# Lab notebook: an antibody Fv against an Orrella ATPase with chaperone activity

## The starting design and how it sat

The target was an ATPase with chaperone activity from Orrella; the sequence used may be only one domain of it. The binder was an antibody Fv, a heavy-chain and a light-chain variable domain. Residues are numbered sequentially along each chain, not by an antibody scheme.

Target sequence: MSDERQILIPQAFLRLYQHPVSGKPIAPRAWLEERHELCEDFSQLLAQQVQAKVLDLGITRDDALERVARGLDADPAPLSLSAQEISWVKSRVAEILYHG

Starting design: VH: DVQLQESGPSLVKPSQTLSLTCSVTGDSGIFFILSWIRKFPGNRLEYMGYVYFTGKTFYNPSLKSRISITRDTSKNQYYLDLNSVTTEDTATYYCANGNLYYWGQGTLVTVSA VL: DIVLTQSPATLSVTPGNSVSLSCRASQSVYKHLHWYQQKSHESPRLLIKAVSESISGIPSRFSGSGSGTDFTLSINSVETEDFGMYFCQQSVSYPYTFGGGTKLEIK

Structure prediction before any mutation:
């Protein structure tokens, strides 16, 4: 079902990997699909961590989200994510938490 | 900071299974991706595969029927099994993270009768 | 698999001189080309990521250039600690592949 998988990558993620002037992709489609899947899986797991922190510590969702975002900025080397991908992940985690 | 260390036997007989462990210490987090790479005599490097933080794996097609990469998240340990080895599998084996930034020290495995 | 061809296989240099190492890919790897150093009895060390991006803790005498299929690692004013093996690596598709390496040795 390769055609449906092409539709599933959000434009905001695709724009991370487009030439800033020409708009042409700077990576093959299969690579983009793999990077997006990684970043989405990571975002889903982080959102679960935020929800768990809210329950365990009794802090607000915004407080928990800010703590996670600061952790991502501190030393991302173990995550194997680019700075652009980390920025996307932060936005995606917020989206998951406030849209269900 | 993250540290990786390979362990296992240094000598394996042909037709046996080569089994190695990568122990990960330091702040790796729960989103760690672990790769295995080997270096043959003559300085040729081969990417063997990975295990994802969800348990998803990739295996180099050149090895796919013989290789298994698994993990134990409670011990923060990762395992390489390579079945039916021959002398051509003699190499230094490394574990590394997903973007190949952190590397273990490597362990030489000799396959010999 | 994407083949990376490195040249020369061996490069002899007097410390203080500058050198360039070549990596050629069998197909476009875009900017997903990385350089590693491996000294005797050590693990590979990432020097340059994504063609030209610097890595914290790596001396500024290391720099990278190129695009698509042709890439270069440059070392300005080689120091004695720089001798060893140098590998390029692509991350555009799995399996990741490495070049055959260039040995940098003292002249």
């Amino acid at each position: 079902m390769s055609d449906e998988r092409q539709i599933l990558i959000p434009q905001a993620f695709l724009r991370l990997y487009q030439h800033p002037v020409s708009g042409k992709p700077i990576a093959p489609r299969a690579w983009l699909e793999e990077r997006h899947e990684l970043c989405e899986d990571f975002s889903q797991l982080l959102a679960q961590q935020v929800q768990a922190k809210v329950l365990d510590l009794g802090i607000t969702r915004d407080d928990a989200l800010e703590r996670v975002a600061r952790g991502l900025d501190a030393d991302p080397a173990p995550l194997s994510l680019s700075a652009q991908e980390i920025s996307w992940v932060k936005s995606r985690v917020a989206e998951i938490l406030y849209h269900g | 900071d993250v540290q990786l260390q390979e362990s296992g036997p240094s000598l394996v007989k042909p037709s046996q299974t080569l089994s190695l462990t990568c122990s990960v210490t330091g702040d790796s987090g729960i989103f760690f991706i672990l790769s295995w790479i080997r270096k043959f005599p003559g300085n040729r490097l081969e990417y063997m595969g990975y295990v994802y933080f969800t348990g998803k794996t990739f295996y180099n097609p050149s090895l796919k029927s013989r290789i298994s990469i698994t993990r134990d998240t409670s011990k923060n340990q990762y395992y390489l099994d390579l079945n039916s080895v021959t002398t051509e599998d003699t190499a230094t084996y490394y574990c590394a993270n997903g973007n190949l930034y952190y590397w273990g020290q490597g362990t030489l495995v000799t396959v010999s009768a | 698999d994407i083949v990376l061809t490195q040249s020369p296989a061996t490069l002899s240099v007097t410390p203080g001189n500058s050198v360039s190492l070549s990596c050629r890919a069998s197909q476009s790897v875009y900017k997903h080309l990385h350089w590693y150093q491996q000294k005797s009895h050590e693990s590979p060390r990432l020097l340059i990521k994504a063609v030209s991006e610097s890595i914290s803790g790596i001396p500024s005498r290391f720099s990278g250039s190129g695009s698509g299929t042709d890439f270069t690692l440059s070392i300005n004013s080689v120091e004695t600690e720089d001798f060893g093996m140098y590998f390029c690596q692509q991350s555009v598709s799995y399996p990741y592949t490495f070049g055959g390496g260039t040995k940098l040795e003292i002249k």

When a mutant is called stronger or weaker here, that is a prediction drawn from a modelled interface; the structures were computed too, and nothing was measured.

The starting Fv sat across two helical stretches of the target and the loops beside them. Heavy-chain CDR-H1 and CDR-H2 covered the helix carrying target L38, F42 and L45. There, heavy-chain F31 and F53 lay against greasy side chains, while heavy-chain K56 formed a salt bridge with target E37. Heavy-chain CDR-H3 met the target stretch from A77 to S80, largely through hydrogen bonds. The light chain covered the other edge, with Y30 against target I26, A27 and P28, and H32 against target W31.

## CDR-H3 and the light-chain loops

The first mutant carried two heavy-chain substitutions, N99H and Y102F. It was a poorer predicted binder than the starting design, which stayed the current lead. In the lead, heavy-chain N99 lay against target S80 and hydrogen-bonded to it through its backbone, while Y102 rested on target A77 and P78. The mutant's placement was too uncertain to read new contacts. Histidine is bulkier than asparagine, and phenylalanine lacks tyrosine's hydroxyl; either change may have hurt, and the pair cannot be separated.

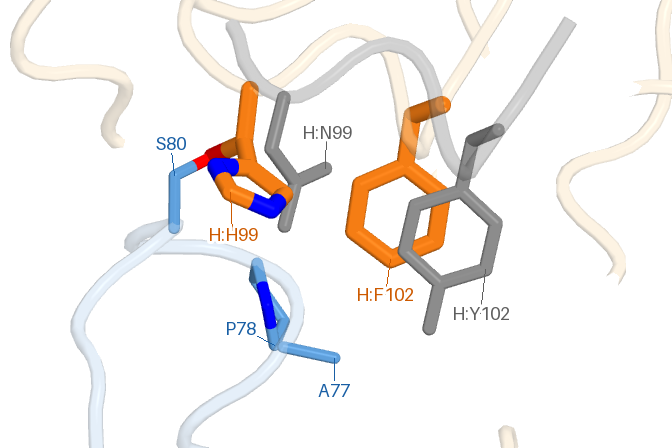
Heavy-chain N99H and Y102F near target A77, P78 and S80, with the old side chains in gray, the new ones in orange and the target's residues in blue. Throughout, dashed lines are the polar contacts of just the one model drawn; the text counts only contacts that most of the models share.

The next mutant paired two light-chain substitutions, Y30L and S91F. Its predicted binding was weaker, and the lead did not change. Light-chain Y30 had covered target I26, A27 and P28, and S91 had made a backbone hydrogen bond to target W31. The model gave no dependable position for either replacement. Leucine gives up the aromatic ring and phenylalanine puts bulk where a small serine had been, so both are plausible causes, though neither was isolated.

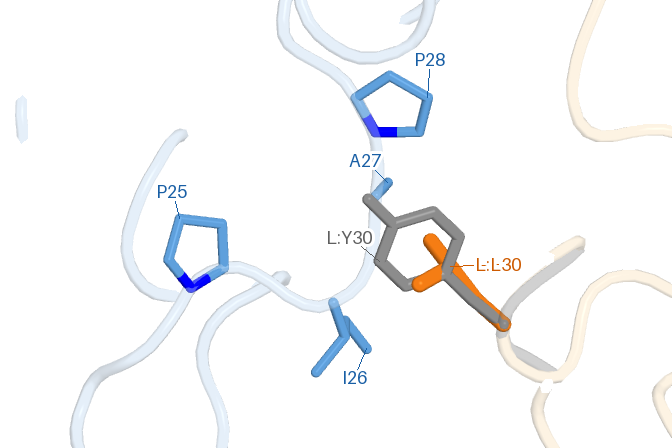
Light-chain Y30L laid onto the earlier design's pose, near target P25, I26, A27 and P28.

Heavy-chain N97R was then tried alone, and it came out behind in the prediction; the lead was kept. The side chain of N97 had hydrogen-bonded to the backbone of target A77. Arginine can also form hydrogen bonds, but it is much longer and carries a positive charge, which probably suited this spot less well. With no reliable pose for the mutant, that remains an inference.

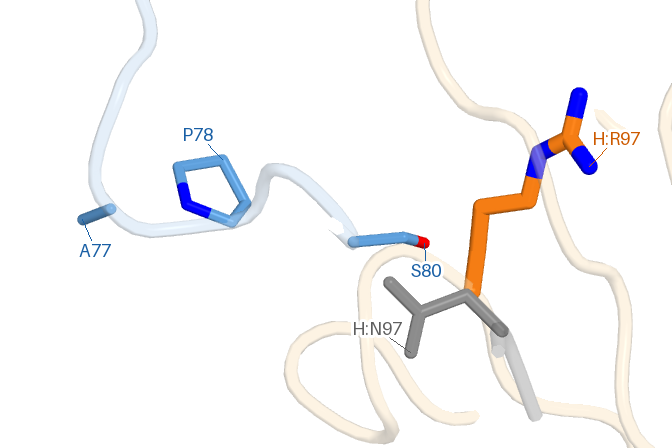
Heavy-chain N97R near target A77, P78 and S80.

Heavy-chain N99G followed, and was expected to be a weaker binder than the current lead, so it was set aside. Glycine has no side chain to replace the one asparagine had laid against target S80. That loss may explain the drop, although the modelled placement was not firm enough to show whether the backbone hydrogen bond survived.

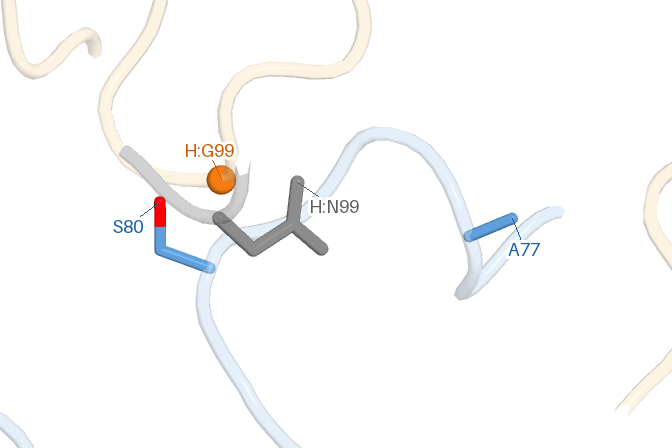
Heavy-chain N99G near target A77 and S80.

Light-chain Y30N, a single substitution, was predicted to bind worse, and the lead stood. Asparagine is smaller and more polar than tyrosine and has no ring, a likely poor exchange beside target I26, A27 and P28, which are all nonpolar. Again the mutant's own contacts could not be trusted.

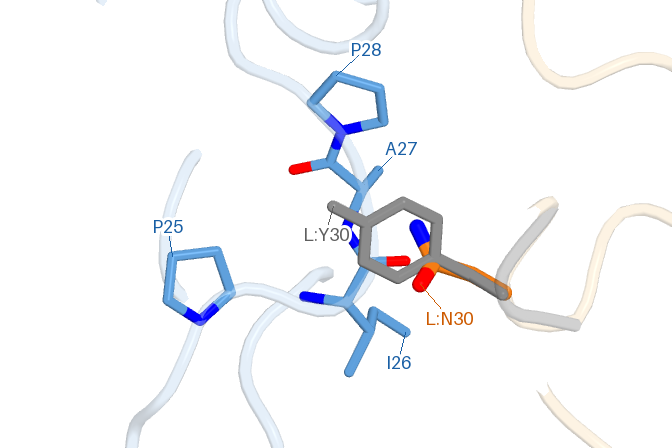
Light-chain Y30N laid onto the earlier design's pose, near target P25, I26, A27 and P28.

Heavy-chain N99F tested a large aromatic side chain where N99G had left none. This mutant, too, was a poorer predicted binder, and the lead was unchanged. Phenylalanine is bulky and cannot hydrogen-bond through its side chain, so it may have fitted badly beside the polar target S80. No settled pose was available to check this.

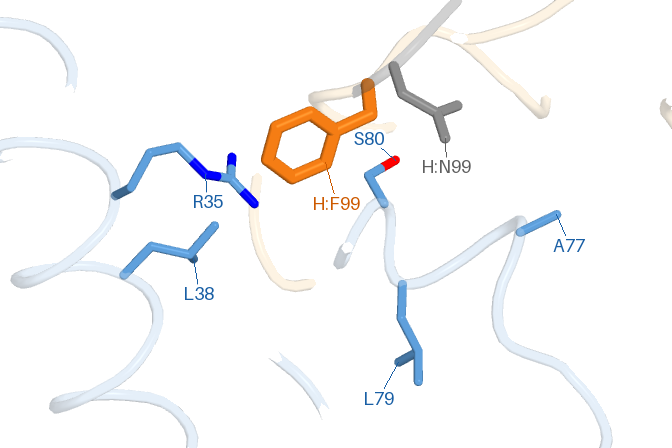
Heavy-chain N99F near target R35, L38, A77, L79 and S80.

Heavy-chain N99Q kept the amide group of asparagine but added length. Predicted binding was weaker once more, and the substitution was not carried forward. Since the chemistry was nearly the same, the extra length is the likeliest reason, but the uncertain placement left no contacts to confirm it.

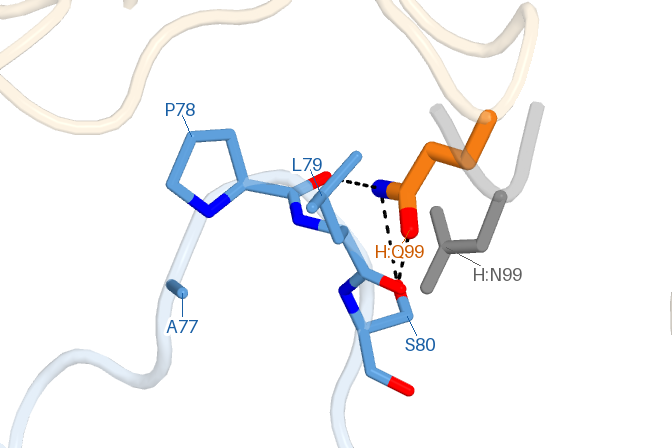
Heavy-chain N99Q near target A77, P78, L79 and S80.

Another CDR-H3 mutant joined heavy-chain N97W to heavy-chain Y101R. It came out behind the current lead in the prediction and was dropped. N97 had supplied its side-chain hydrogen bond to the backbone of target A77, and Y101 had rested on that same alanine. Tryptophan is far larger than asparagine, and arginine brings charge to a nonpolar contact; either could have weakened the fit. The pose was unclear and the two effects could not be told apart.

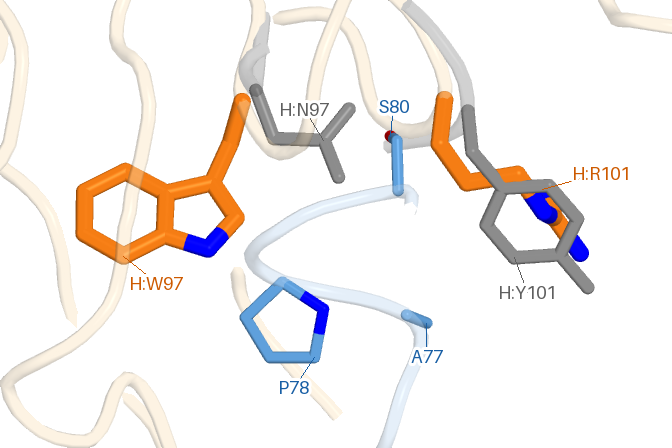
Heavy-chain N97W and Y101R near target A77, P78 and S80.

## CDR-H1 and the light-chain loops

The next mutant combined heavy-chain I30M with light-chain H32F. It was a better predicted binder and became the current lead, with both substitutions carried forward. Light-chain H32 had touched target W31; F32 lay against both W31 and A27. Heavy-chain I30 had rested on target Q49, whereas M30 made only light contact with F42, L46, Q49 and L72. Heavy-chain Y101 lost its contact with target A77. A nonpolar aromatic ring suits tryptophan and alanine, so F32 may have helped, but the pair was not split.

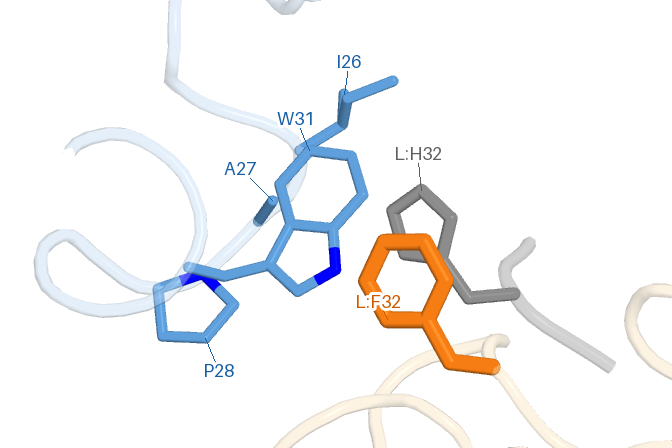
Light-chain H32F near target I26, A27, P28 and W31.

Light-chain S91L was tried on this new lead. It was predicted to bind much worse, a large drop, and the lead stayed in place. In the lead, S91 made only slight contact with target W31. Leucine is bulkier and greasier than serine, and that bulk may have disturbed the fit, but the mutant had no trustworthy pose and the contacts alone do not account for so large a fall.

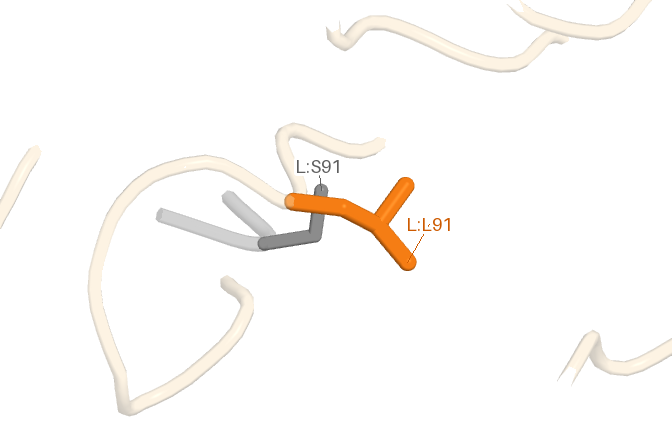
Light-chain S91L, with no target residue close enough to be drawn.

Light-chain Y30M was also expected to be a far weaker binder than the current lead, and it was not kept. Y30 still covered target I26, A27 and P28. Methionine is nonpolar and fairly long, but it has neither the ring nor the hydroxyl of tyrosine, so greasiness alone was probably not enough here. The mutant's placement was unresolved.

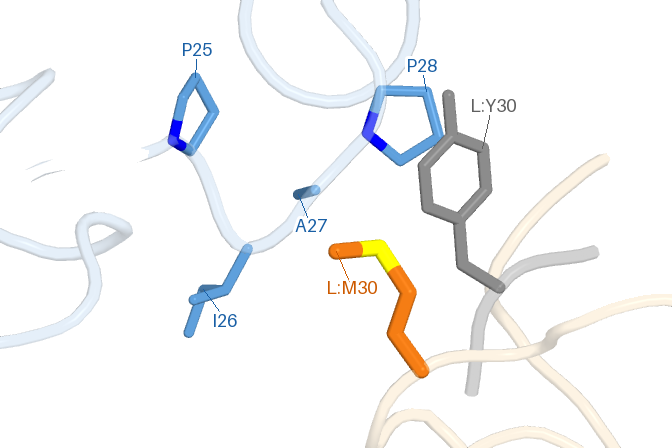
Light-chain Y30M near target P25, I26, A27 and P28.

Heavy-chain M30A cut back the methionine introduced earlier. Its predicted binding was about level with the lead's, and M30 was retained. The light contacts with target F42, L46, Q49 and L72 shrank to a graze of Q49. As M30 had been only loosely engaged, shortening it probably cost little.

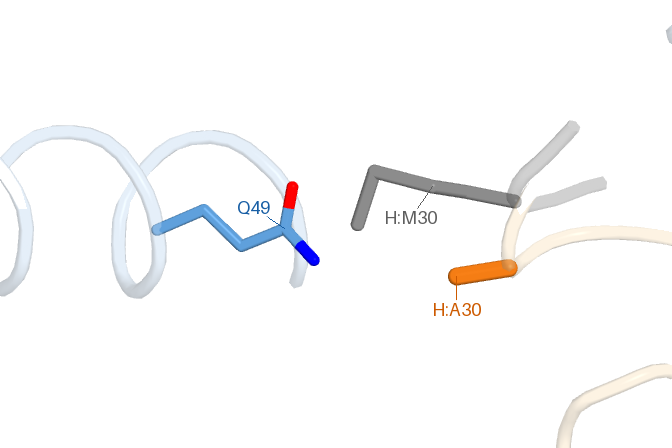
Heavy-chain M30A near target Q49, with the old binder laid onto the new pose.

Heavy-chain F32P changed a neighboring CDR-H1 position. This mutant came out ahead in the prediction and became the current lead. Heavy-chain F32 had rested on target L79; P32 touched both L79 and F42, and heavy-chain Y101 regained its contact with target A77. Proline is smaller than phenylalanine but still nonpolar, which fits these greasy neighbors.

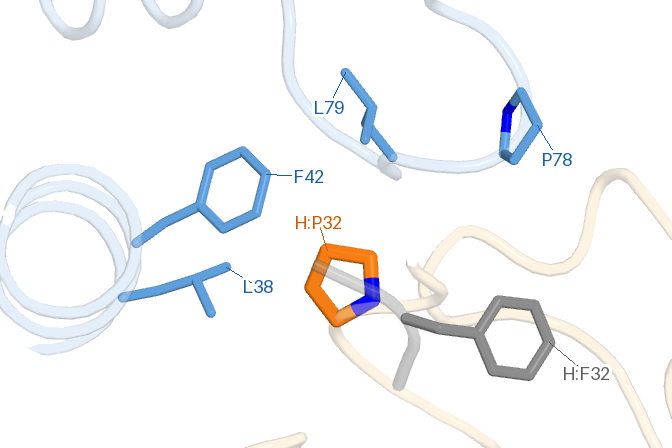
Heavy-chain F32P near target L38, F42, P78 and L79, with the old binder laid onto the new pose.

Heavy-chain I33V, a small trim, was a poorer predicted binder than the new lead and was discarded. V33 still lay against target L38, as I33 had, and heavy-chain F53 gained contact with L38 as well. The contact list therefore does not explain the loss. Valine does offer slightly less nonpolar surface than isoleucine, which may have mattered.

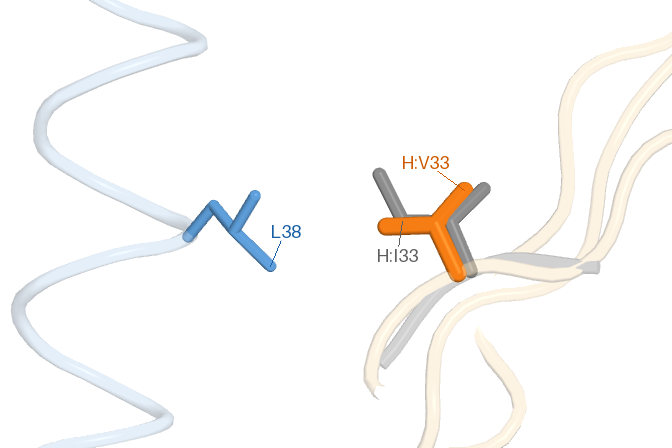
Heavy-chain I33V near target L38.

The next mutant carried heavy-chain F31I and heavy-chain Y101E together. Its predicted binding was stronger, and both substitutions entered the current lead. The contacts do not say why: F31 had rested on target P78 where I31 only grazed it, and Y101 had touched target A77 where E101 held no steady contact. Neither substitution can be credited alone.

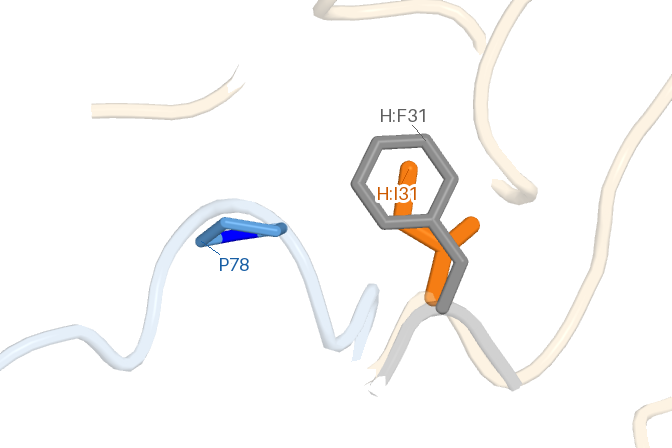
Heavy-chain F31I near target P78.

Heavy-chain I31L was then paired with light-chain Y30F. The mutant was expected to be a weaker binder, and the lead was kept. Heavy-chain L31 actually sat more fully against target P78 than I31 had. Light-chain F30, however, kept only P28 of the group I26, A27 and P28 that Y30 had covered. Phenylalanine retains the ring but lacks the hydroxyl, so that loss may have contributed, though the pair leaves this open.

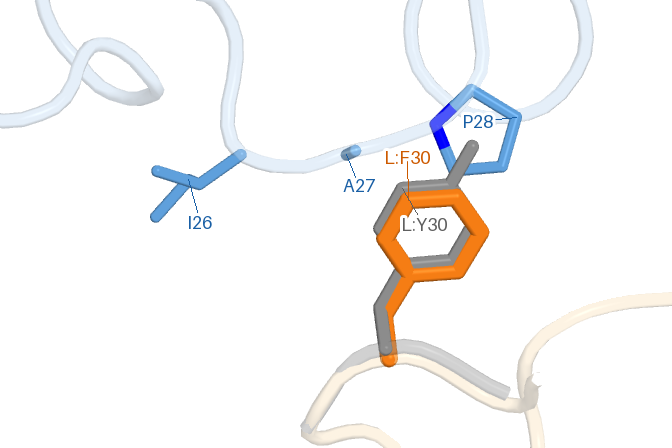
Light-chain Y30F near target I26, A27 and P28.

## CDR-H2 over the acidic helix

Heavy-chain Y52R replaced a neutral aromatic side chain with a long, positively charged one. It was predicted to bind better than the current lead and was carried forward. Y52 had rested on target L38; R52 kept that contact and added salt bridges with target E34 and E37. Opposite charges attract, which gives a direct likely reason for the gain.

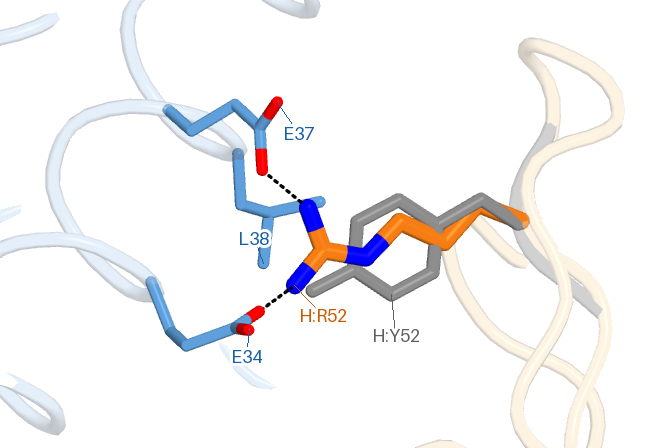
Heavy-chain Y52R near target E34, E37 and L38.

## The finished complex

That mutant was the last, and it was the overall best: far stronger in predicted binding than the starting design. It carried heavy-chain I30M, F31I, F32P, Y52R and Y101E, with light-chain H32F. The model placed its interface with confidence. Heavy-chain R52 and K56 both paired with target E34 and E37, and the side chain of heavy-chain N97 hydrogen-bonded to target S80 and to the backbone of P78.

Final design: VH: DVQLQESGPSLVKPSQTLSLTCSVTGDSGMIPILSWIRKFPGNRLEYMGYVRFTGKTFYNPSLKSRISITRDTSKNQYYLDLNSVTTEDTATYYCANGNLEYWGQGTLVTVSA VL: DIVLTQSPATLSVTPGNSVSLSCRASQSVYKFLHWYQQKSHESPRLLIKAVSESISGIPSRFSGSGSGTDFTLSINSVETEDFGMYFCQQSVSYPYTFGGGTKLEIK

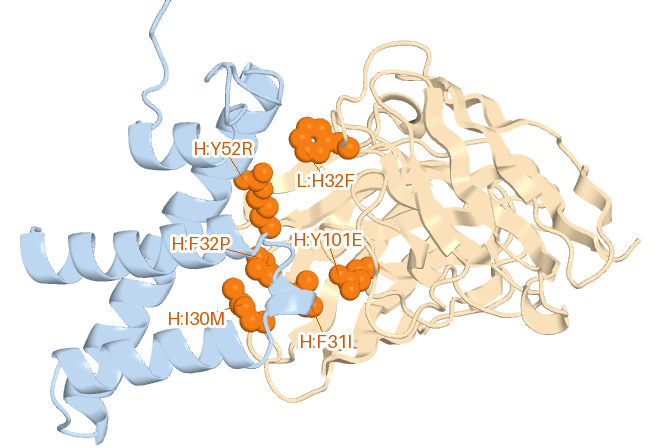
The whole final complex, with the target in pale blue, the binder in pale orange and the side chains that differ from the start as orange spheres.

## What this target wants from a binder

The predictions favor positive charge over the acidic helix. Heavy-chain positions 52 and 56 face target E34 and E37, and arginine at 52 with lysine at 56 answers both. Nearby, nonpolar side chains suit target L38, F42 and L45: heavy-chain F53 served there throughout, isoleucine was favored over valine at 33, and proline over phenylalanine at 32.

In CDR-H3, the predictions favor keeping both asparagines. At heavy-chain 99, glycine, phenylalanine and glutamine each did worse alone, as did histidine alongside Y102F, so a small polar side chain beside target S80 looks best. At 97, arginine did worse alone and tryptophan did worse alongside Y101R; long or bulky replacements are best avoided.

On the light chain, tyrosine at 30 is favored against target I26, A27 and P28. Asparagine and methionine failed to match it alone, and leucine and phenylalanine failed in pairs. Position 91 favors small serine: leucine was much worse alone, and phenylalanine was worse in a pair. Phenylalanine at 32 looks suited to target W31 and A27, though it arrived with heavy-chain I30M.

Other positions teach less. Heavy-chain 30 tolerated methionine or alanine about equally. Isoleucine at 31 and glutamate at 101 improved the prediction only as a pair, for reasons the contacts do not show, so neither should be treated as a rule.